The starting design is an 85-residue, four-helix minibinder set against a DUF2383 domain-containing protein from Alteromonadaceae. All structures and binding effects described here are predicted by computation, and none is measured.

Target sequence: MSNPNHVEKVSSIIKVLNGGIEFYSDATEKVESQSIKTVFQQMINDKQAAITTLQPFAVAEKGEHEDDSAVAVDIRNMYTKVISSLTSNSDHTFVSQLEEVEDKILAELRDALKEDQPAACTMALNKVLTDMKRNHDQMRALQKSTA

Starting design: GPSLREQLRDVFRELYKALARGENRAKEYGREAVRIAEEARGDPELVRLIFKAALELRFASKALERGNRRAARRHVRKAIRILEN

Structure prediction before any mutation:
Amino acid sequence: MSNPNHVEKVSSIIKVLNGGIEFYSDATEKVESQSIKTVFQQMINDKQAAITTLQPFAVAEKGEHEDDSAVAVDIRNMYTKVISSLTSNSDHTFVSQLEEVEDKILAELRDALKEDQPAACTMALNKVLTDMKRNHDQMRALQKSTA
Amino acid sequence: GPSLREQLRDVFRELYKALARGENRAKEYGREAVRIAEEARGDPELVRLIFKAALELRFASKALERGNRRAARRHVRKAIRILEN
């Protein structure tokens, strides 16, 4: 029987991966270099595959508390405007921001692996960690080459 | 006066308290956060820290959409920690 903390961690990773896909999709529309657009699409595809790999180990989260949808919208507007205010439009800036997203993905995966997980879940998490380490290393190299 | 990093940290501390009380002050805090981000654009290290903190606010918002206020407050606290050092 799963520990509730274990289930929450896998679901959290899927949400971070979905957030990454959204960031890469937005950046793909804005970067100028076609080769960078191609790299971003590869990152999106790899994260979709990671989500598929982890989905069997996630449980749908249900609302446990009051409806905070108005606060959620206002916080979404806050972070969207904050991020928009930070952006220069250089390809290097977009790559640097996405390298930070890769760092967060790795951190979430490593945190999940600190917990006792069923063997099949641990294997899935390690597979995804391997793939996301490759993505991270590619983005760090791209950050350096675009500097 | 306090640095831009300290100002933003304090804004997010107030957001954390408001979430704990079930209050929606996010529009007010959002305007201040945007002002600070605009002023930070000449400081690449601060821009990096603000982006990392804003990423946590994205996950706080997603948690609130699911009715999980506890997880949302945890993400806001991570944003605060990013700005403490």

Binder helix 3 supplies most of the interface. Together with helices 1 and 2, it covers a nonpolar strip formed by target I75, M78, Y79, V82, I83 and L86, and it makes salt bridges to nearby target residues, including E22, R76 and E100. Each variant is made from the best design so far and compared with it. Residues belong to the binder unless identified as the target's.

## Variant 1: V34M+L57E

V34 in helix 2 rests on target K81 and V82, and L57 in helix 3 on target M78 and Y79. With both mutated, predicted binding is far weaker. No reliable pose emerges; burying a charge or crowding the strip with methionine could each be responsible.

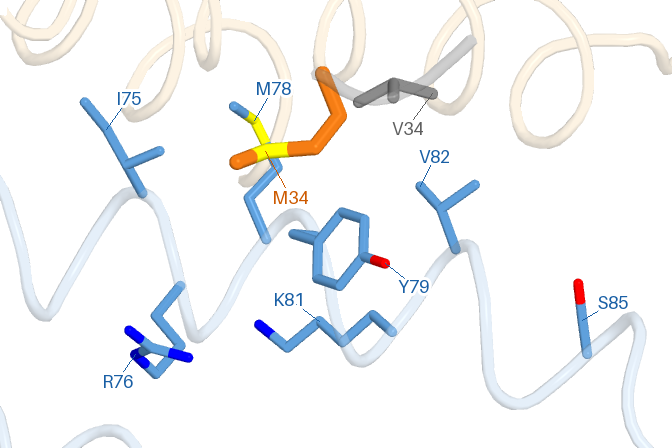
V34M near target K81 and V82, with the old side chain gray, the new one orange and target residues blue. Throughout, dashed lines are the polar contacts of just the one model drawn; the text goes by what most predictions agree on, which may be fewer bonds.

## Variant 2: A26M+S61Y

A26 in helix 2 touches target D74, while S61 in helix 3 contacts target I75 and R76 and hydrogen-bonds to the target A72 backbone. The variant greatly underperforms in silico. Its placement is uncertain, perhaps because these sites lack room for larger side chains.

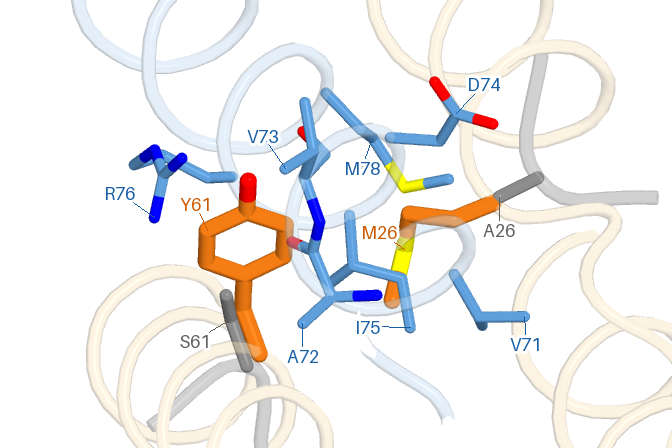
A26M+S61Y laid onto the earlier pose, near target A72, D74 and I75.

## Variant 3: R69H

R69 in helix 4 forms salt bridges with target E66 and D68. Histidine leaves predicted binding about the same and is not kept. H69 makes no stable target contact, suggesting that these bridges contribute little.

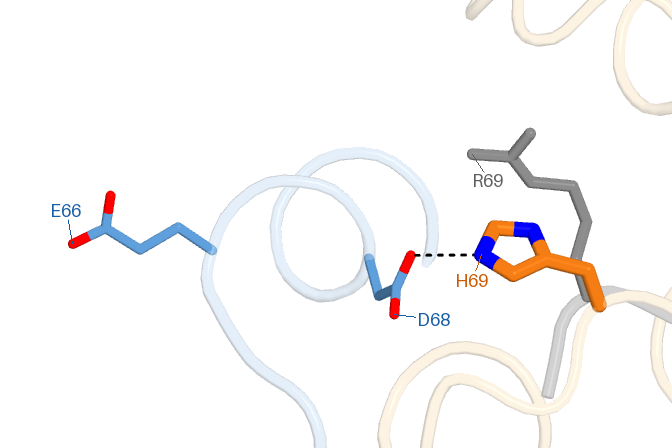
R69H beside target E66 and D68.

## Variant 4: A26W+R58M

A26 lies against target D74, and R58 in helix 3 pairs with target E22 while touching target F23 and Y79. The modelled interaction gets much weaker, with no dependable pose. Added bulk at 26 and a lost salt bridge are both plausible causes.

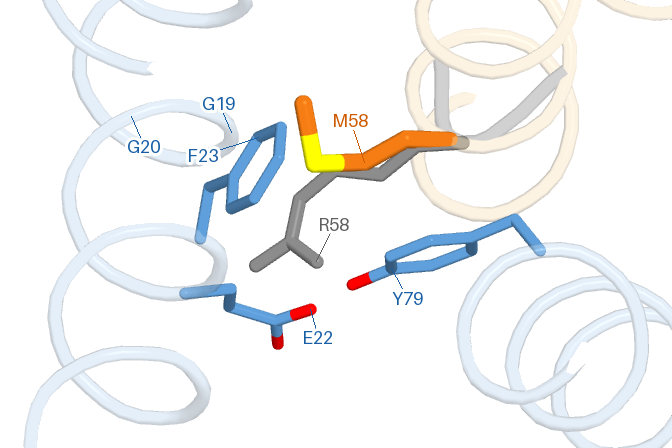
R58M near target E22, F23 and Y79.

## Variant 5: R41W+R69W

R41 in helix 2 hydrogen-bonds to the target S85 backbone, and R69 pairs with target E66 and D68. Two tryptophans make predicted binding much weaker and leave the pose unresolved. Since R69H is tolerated, losing the bridges at 69 is unlikely to be the whole explanation.

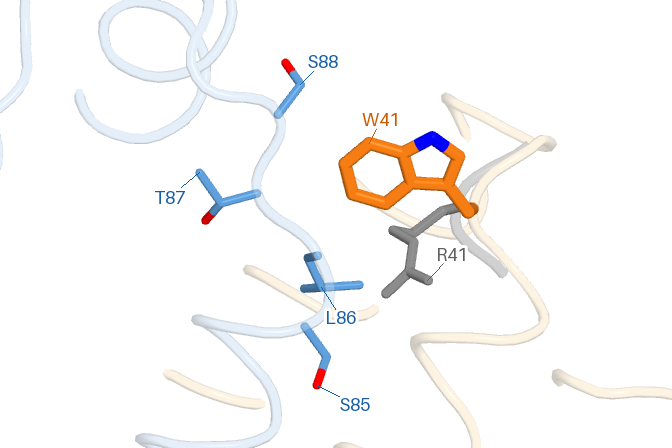
R41W laid onto the earlier pose, near target S85 and L86.

## Variant 6: G30W+R69Y

G30 in helix 2 only grazes target M78, while R69 reaches target E66 and D68. This pair underperforms heavily in silico and cannot be placed reliably. Tryptophan may not fit where glycine faces the target helix, although its effect is not isolated.

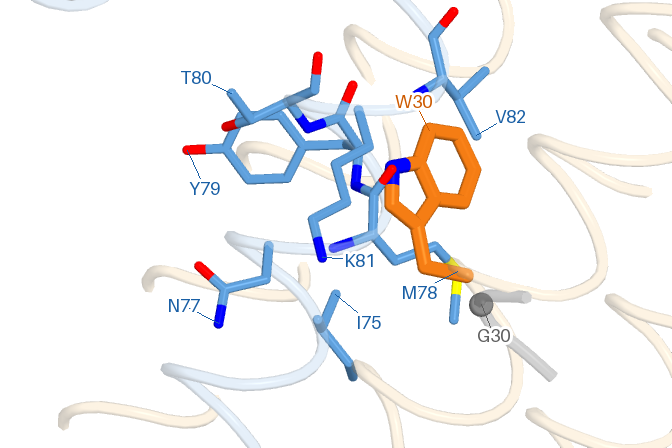
G30W laid onto the earlier pose, near target M78.

## Variant 7: E65G+R66H

At the end of helix 3, E65 pairs with target R76, and R66 pairs with target E61 close to the like charge of target K15. Predicted binding is essentially unchanged, and the starting design stays. G65 skims target A72 and H66 touches target K15; reduced repulsion may offset the lost bridges.

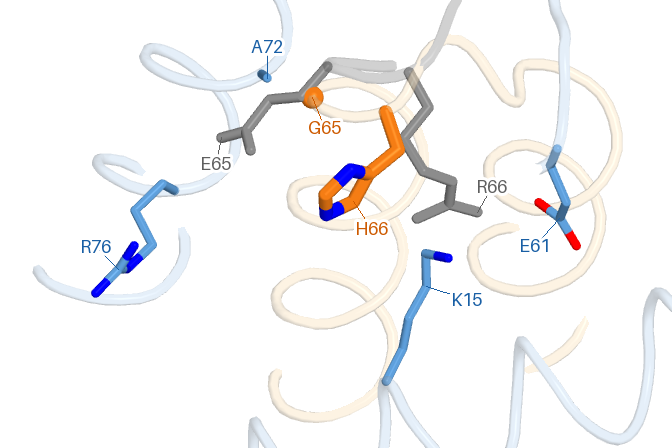
E65G+R66H with target K15, E61, A72 and R76.

## Variant 8: F59I+S61E

F59 in helix 3 contacts target V16 and K104, and S61 contacts target A72, I75 and R76. The variant performs comparably in silico and is not retained. In a shifted pose, I59 has no steady partner, while the new glutamate forms a salt bridge with target R76 and a hydrogen bond with target Y79. Gains and losses may cancel.

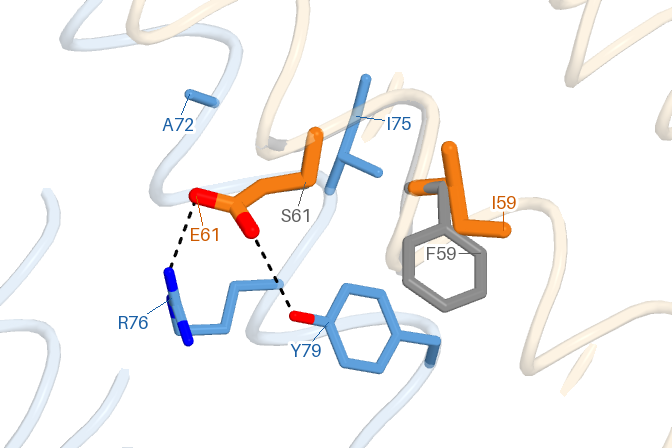
F59I+S61E with target R76 and Y79, the old binder laid onto the new pose.

## Variant 9: R66K

R66 sits against target K15 and E61. With lysine, predicted binding is weaker and the pose uncertain. The contacts do not readily explain this, since the charge is preserved and histidine is tolerated alongside E65G.

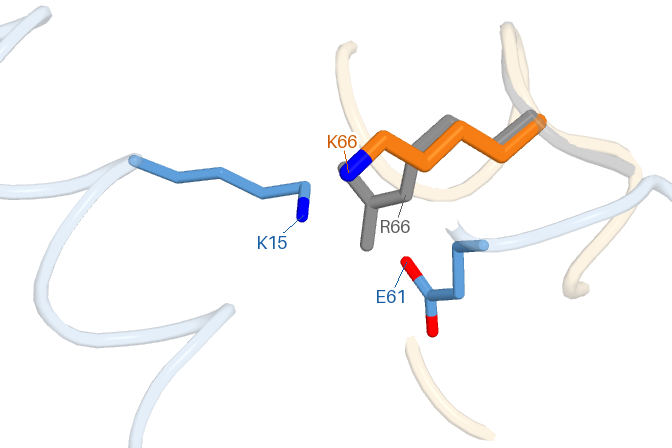
R66K laid onto the earlier pose, near target K15 and E61.

## Variant 10: R58Y

R58 bridges to target E22 and lies on target F23 and Y79. Tyrosine makes predicted binding far stronger, and R58Y is carried forward. Y58 hydrogen-bonds to target E22 and nestles against target F23, R76 and Y79. Its ring probably suits this aromatic patch, while its hydroxyl preserves a polar link.

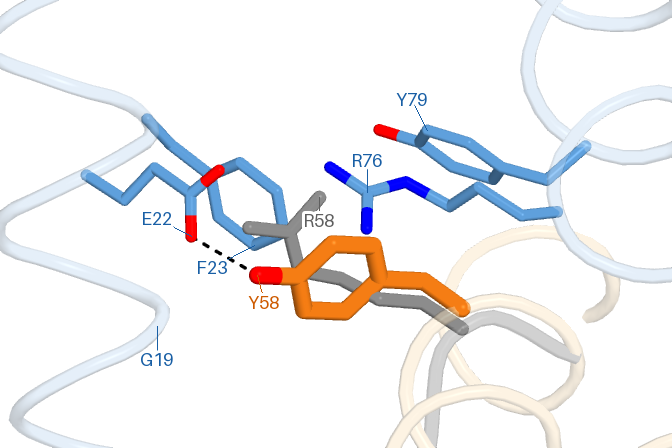
R58Y among target E22, F23, R76 and Y79.

## Variant 11: A26I+A33S

In helix 2, A26 touches target D74 and A33 touches target M78. The modelled interaction gets far weaker, and no convincing pose is found. Serine may suit methionine poorly, or isoleucine may crowd the interface. Each enlargement of A26 has fared badly, though always beside another mutation.

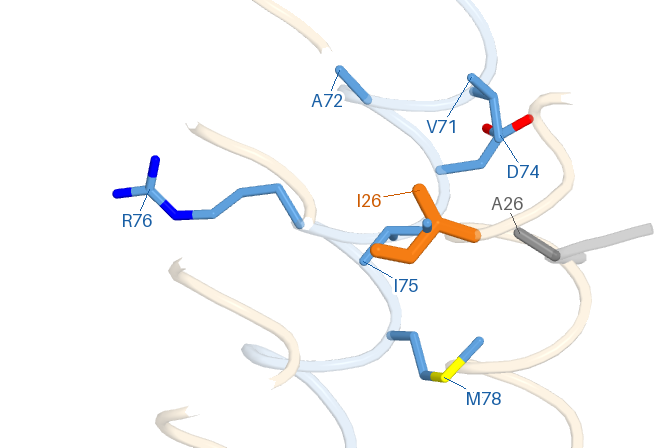
A26I laid onto the earlier pose, near target D74 and I75.

## Variant 12: K52R

K52 in helix 3 leans on target E100. The arginine variant outperforms in silico and becomes the best design so far. R52 keeps that contact and adds a salt bridge, probably because its longer side chain reaches the carboxylate more easily.

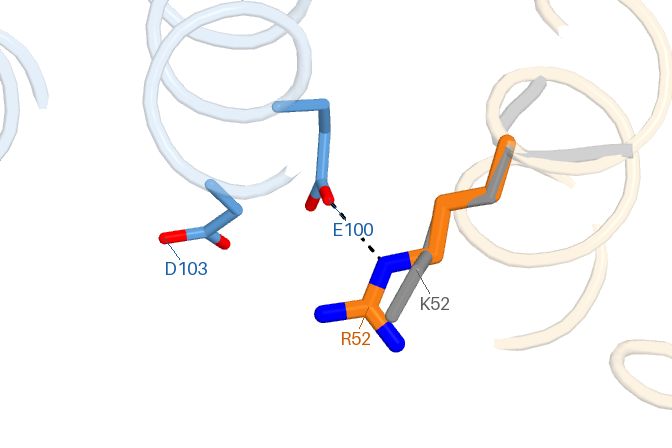
K52R near target E100 and D103.

## Variant 13: L55Q+S61A

L55 in helix 3 contacts target F23 and V101, and S61 now contacts target I75 and R76. Predicted binding is much weaker with this pair. Both new residues keep the same partners, so the cost may lie in holding a polar amide against nonpolar side chains, though neither mutation is tested alone.

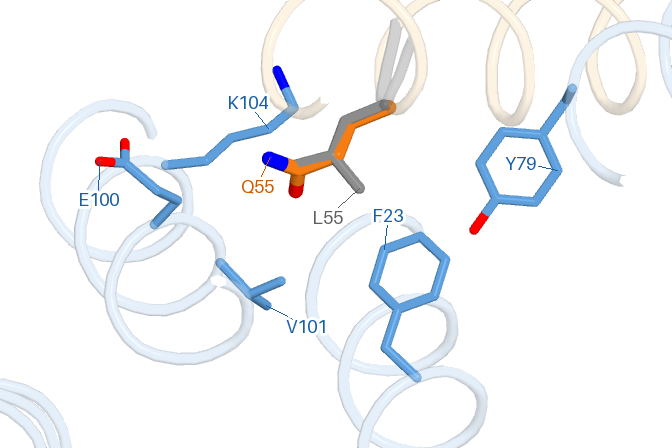
L55Q near target F23 and V101.

## Variant 14: F51K+S61A

F51 in helix 3 lies on target I83, Q97 and E100, and S61 on target I75 and R76. The modelled interaction gets stronger, and both mutations are kept. The pose shifts: K51 meets target I83 and L86, presumably through its aliphatic stem, while A61 retains serine's partners. N24 and K27 gain hydrogen bonds to target S69, and E65 a backbone hydrogen bond to target K104, as R48 and R52 lose packing against target E100. The benefit may come from this broader rearrangement.

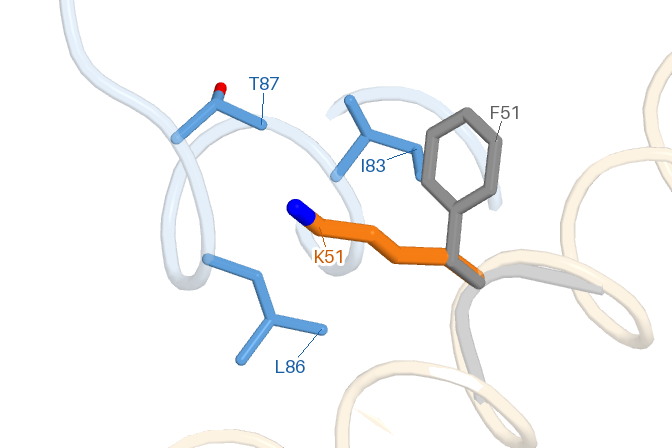
F51K near target I83 and L86, the old binder laid onto the new pose.

## Variant 15: Y29L+E65D

Y29 in helix 2 brushes target M78, while E65 bridges to target R76 and contacts target K104. Predicted binding is stronger, and the pair is carried forward. L29 and D65 keep those contacts, and L15 in helix 1 regains target I75. These small differences do not clearly explain the gain or assign it to either mutation.

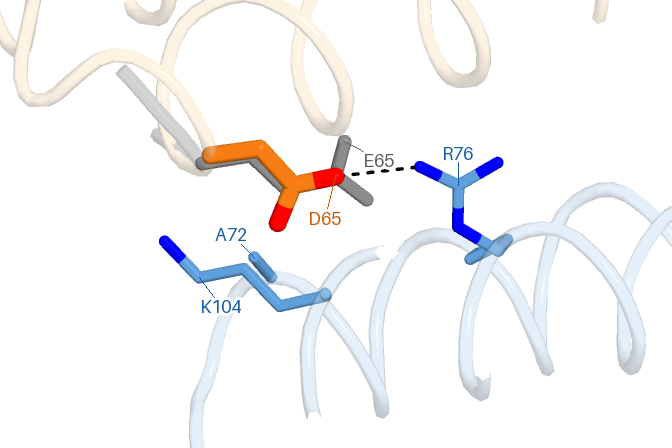
E65D with target A72, R76 and K104.

## Variant 16: L57A

L57 rests on target M78. Shortening it leaves the modelled interaction about level, and leucine stays. A57 only just reaches target I75 and M78, suggesting that a large side chain is dispensable here.

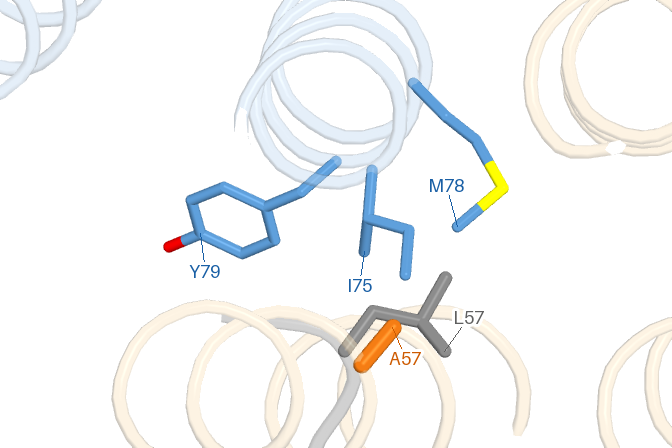
L57A near target I75, M78 and Y79.

## Variant 17: D65I

D65 holds a salt bridge to target R76 and a backbone hydrogen bond to target K104. The isoleucine variant underperforms by a wide margin in silico. I65 touches only target A72, the pose moves, and K27 loses a salt bridge to target E22. Aspartate may help anchor the pose of the best design so far.

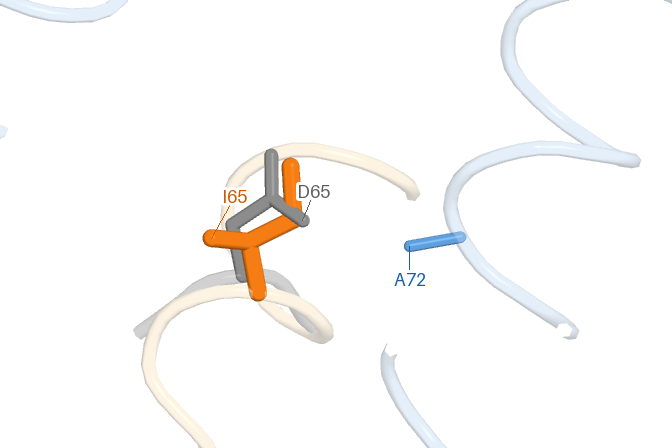
D65I near target A72, the old binder laid onto the new pose.

## Variant 18: L55F+D65G

L55 now scarcely reaches target Y79, while D65 engages target R76 and K104. Predicted binding becomes far weaker. F55 settles against target Y79, and G65 keeps the backbone hydrogen bond but loses the salt bridge. Glycine is tolerated in variant 7, so either the bridge matters more in this pose or other factors, such as phenylalanine's bulk, are likely involved.

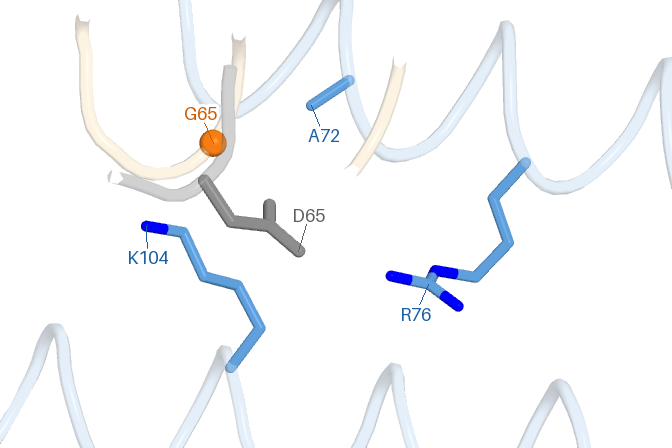
D65G with target A72, R76 and K104.

## The resulting design

The best design overall is variant 15, which carries Y29L+F51K+K52R+R58Y+S61A+E65D. Its interface is confidently modelled, and its predicted binding is far stronger than that of the starting design.

Final design: GPSLREQLRDVFRELYKALARGENRAKELGREAVRIAEEARGDPELVRLIKRAALELYFAAKALDRGNRRAARRHVRKAIRILEN

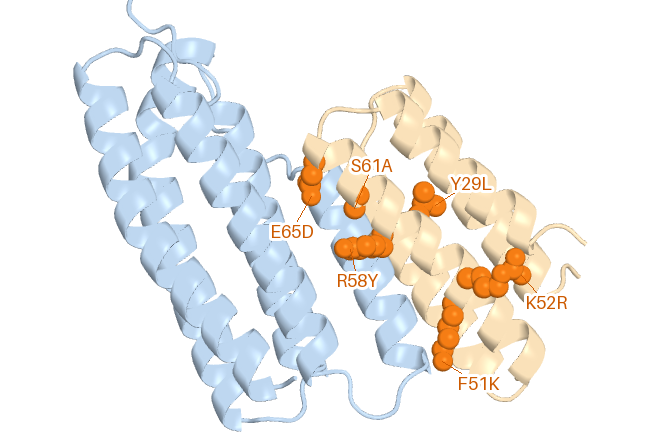
The final complex, with the target pale blue, the binder pale orange and the side chains that differ from the start as orange spheres.

The predictions favor a binder that covers the target's strip from I75 to L86 with nonpolar side chains, here L15, L19, A26, A37, V47, I50, A54, L57 and A61. The clearest single preference is tyrosine at 58, whose ring stays on target Y79 even as its hydrogen bond passes from target E22 to target E100 in the final pose. Arginine at 52 is favored in the earlier pose, although it is absent from the final interface, and lysine at 51 is supported only together with alanine at 61.

Around the strip, the favored design has matched polar partners: N24 with target S69 and D74, K27 with target E22, K62 with target E100, and D65 with target R76. By contrast, the salt bridges at 69 and the full length of L57 appear dispensable.

The predictions disfavor lysine at 66 in the starting design and loss of the acid at 65 in the final one. More tentatively, because the evidence comes from paired mutations, they favor keeping 26 and 30 small and retaining R41, while avoiding a large aromatic at 61, a charge at 57 and a polar side chain at 55.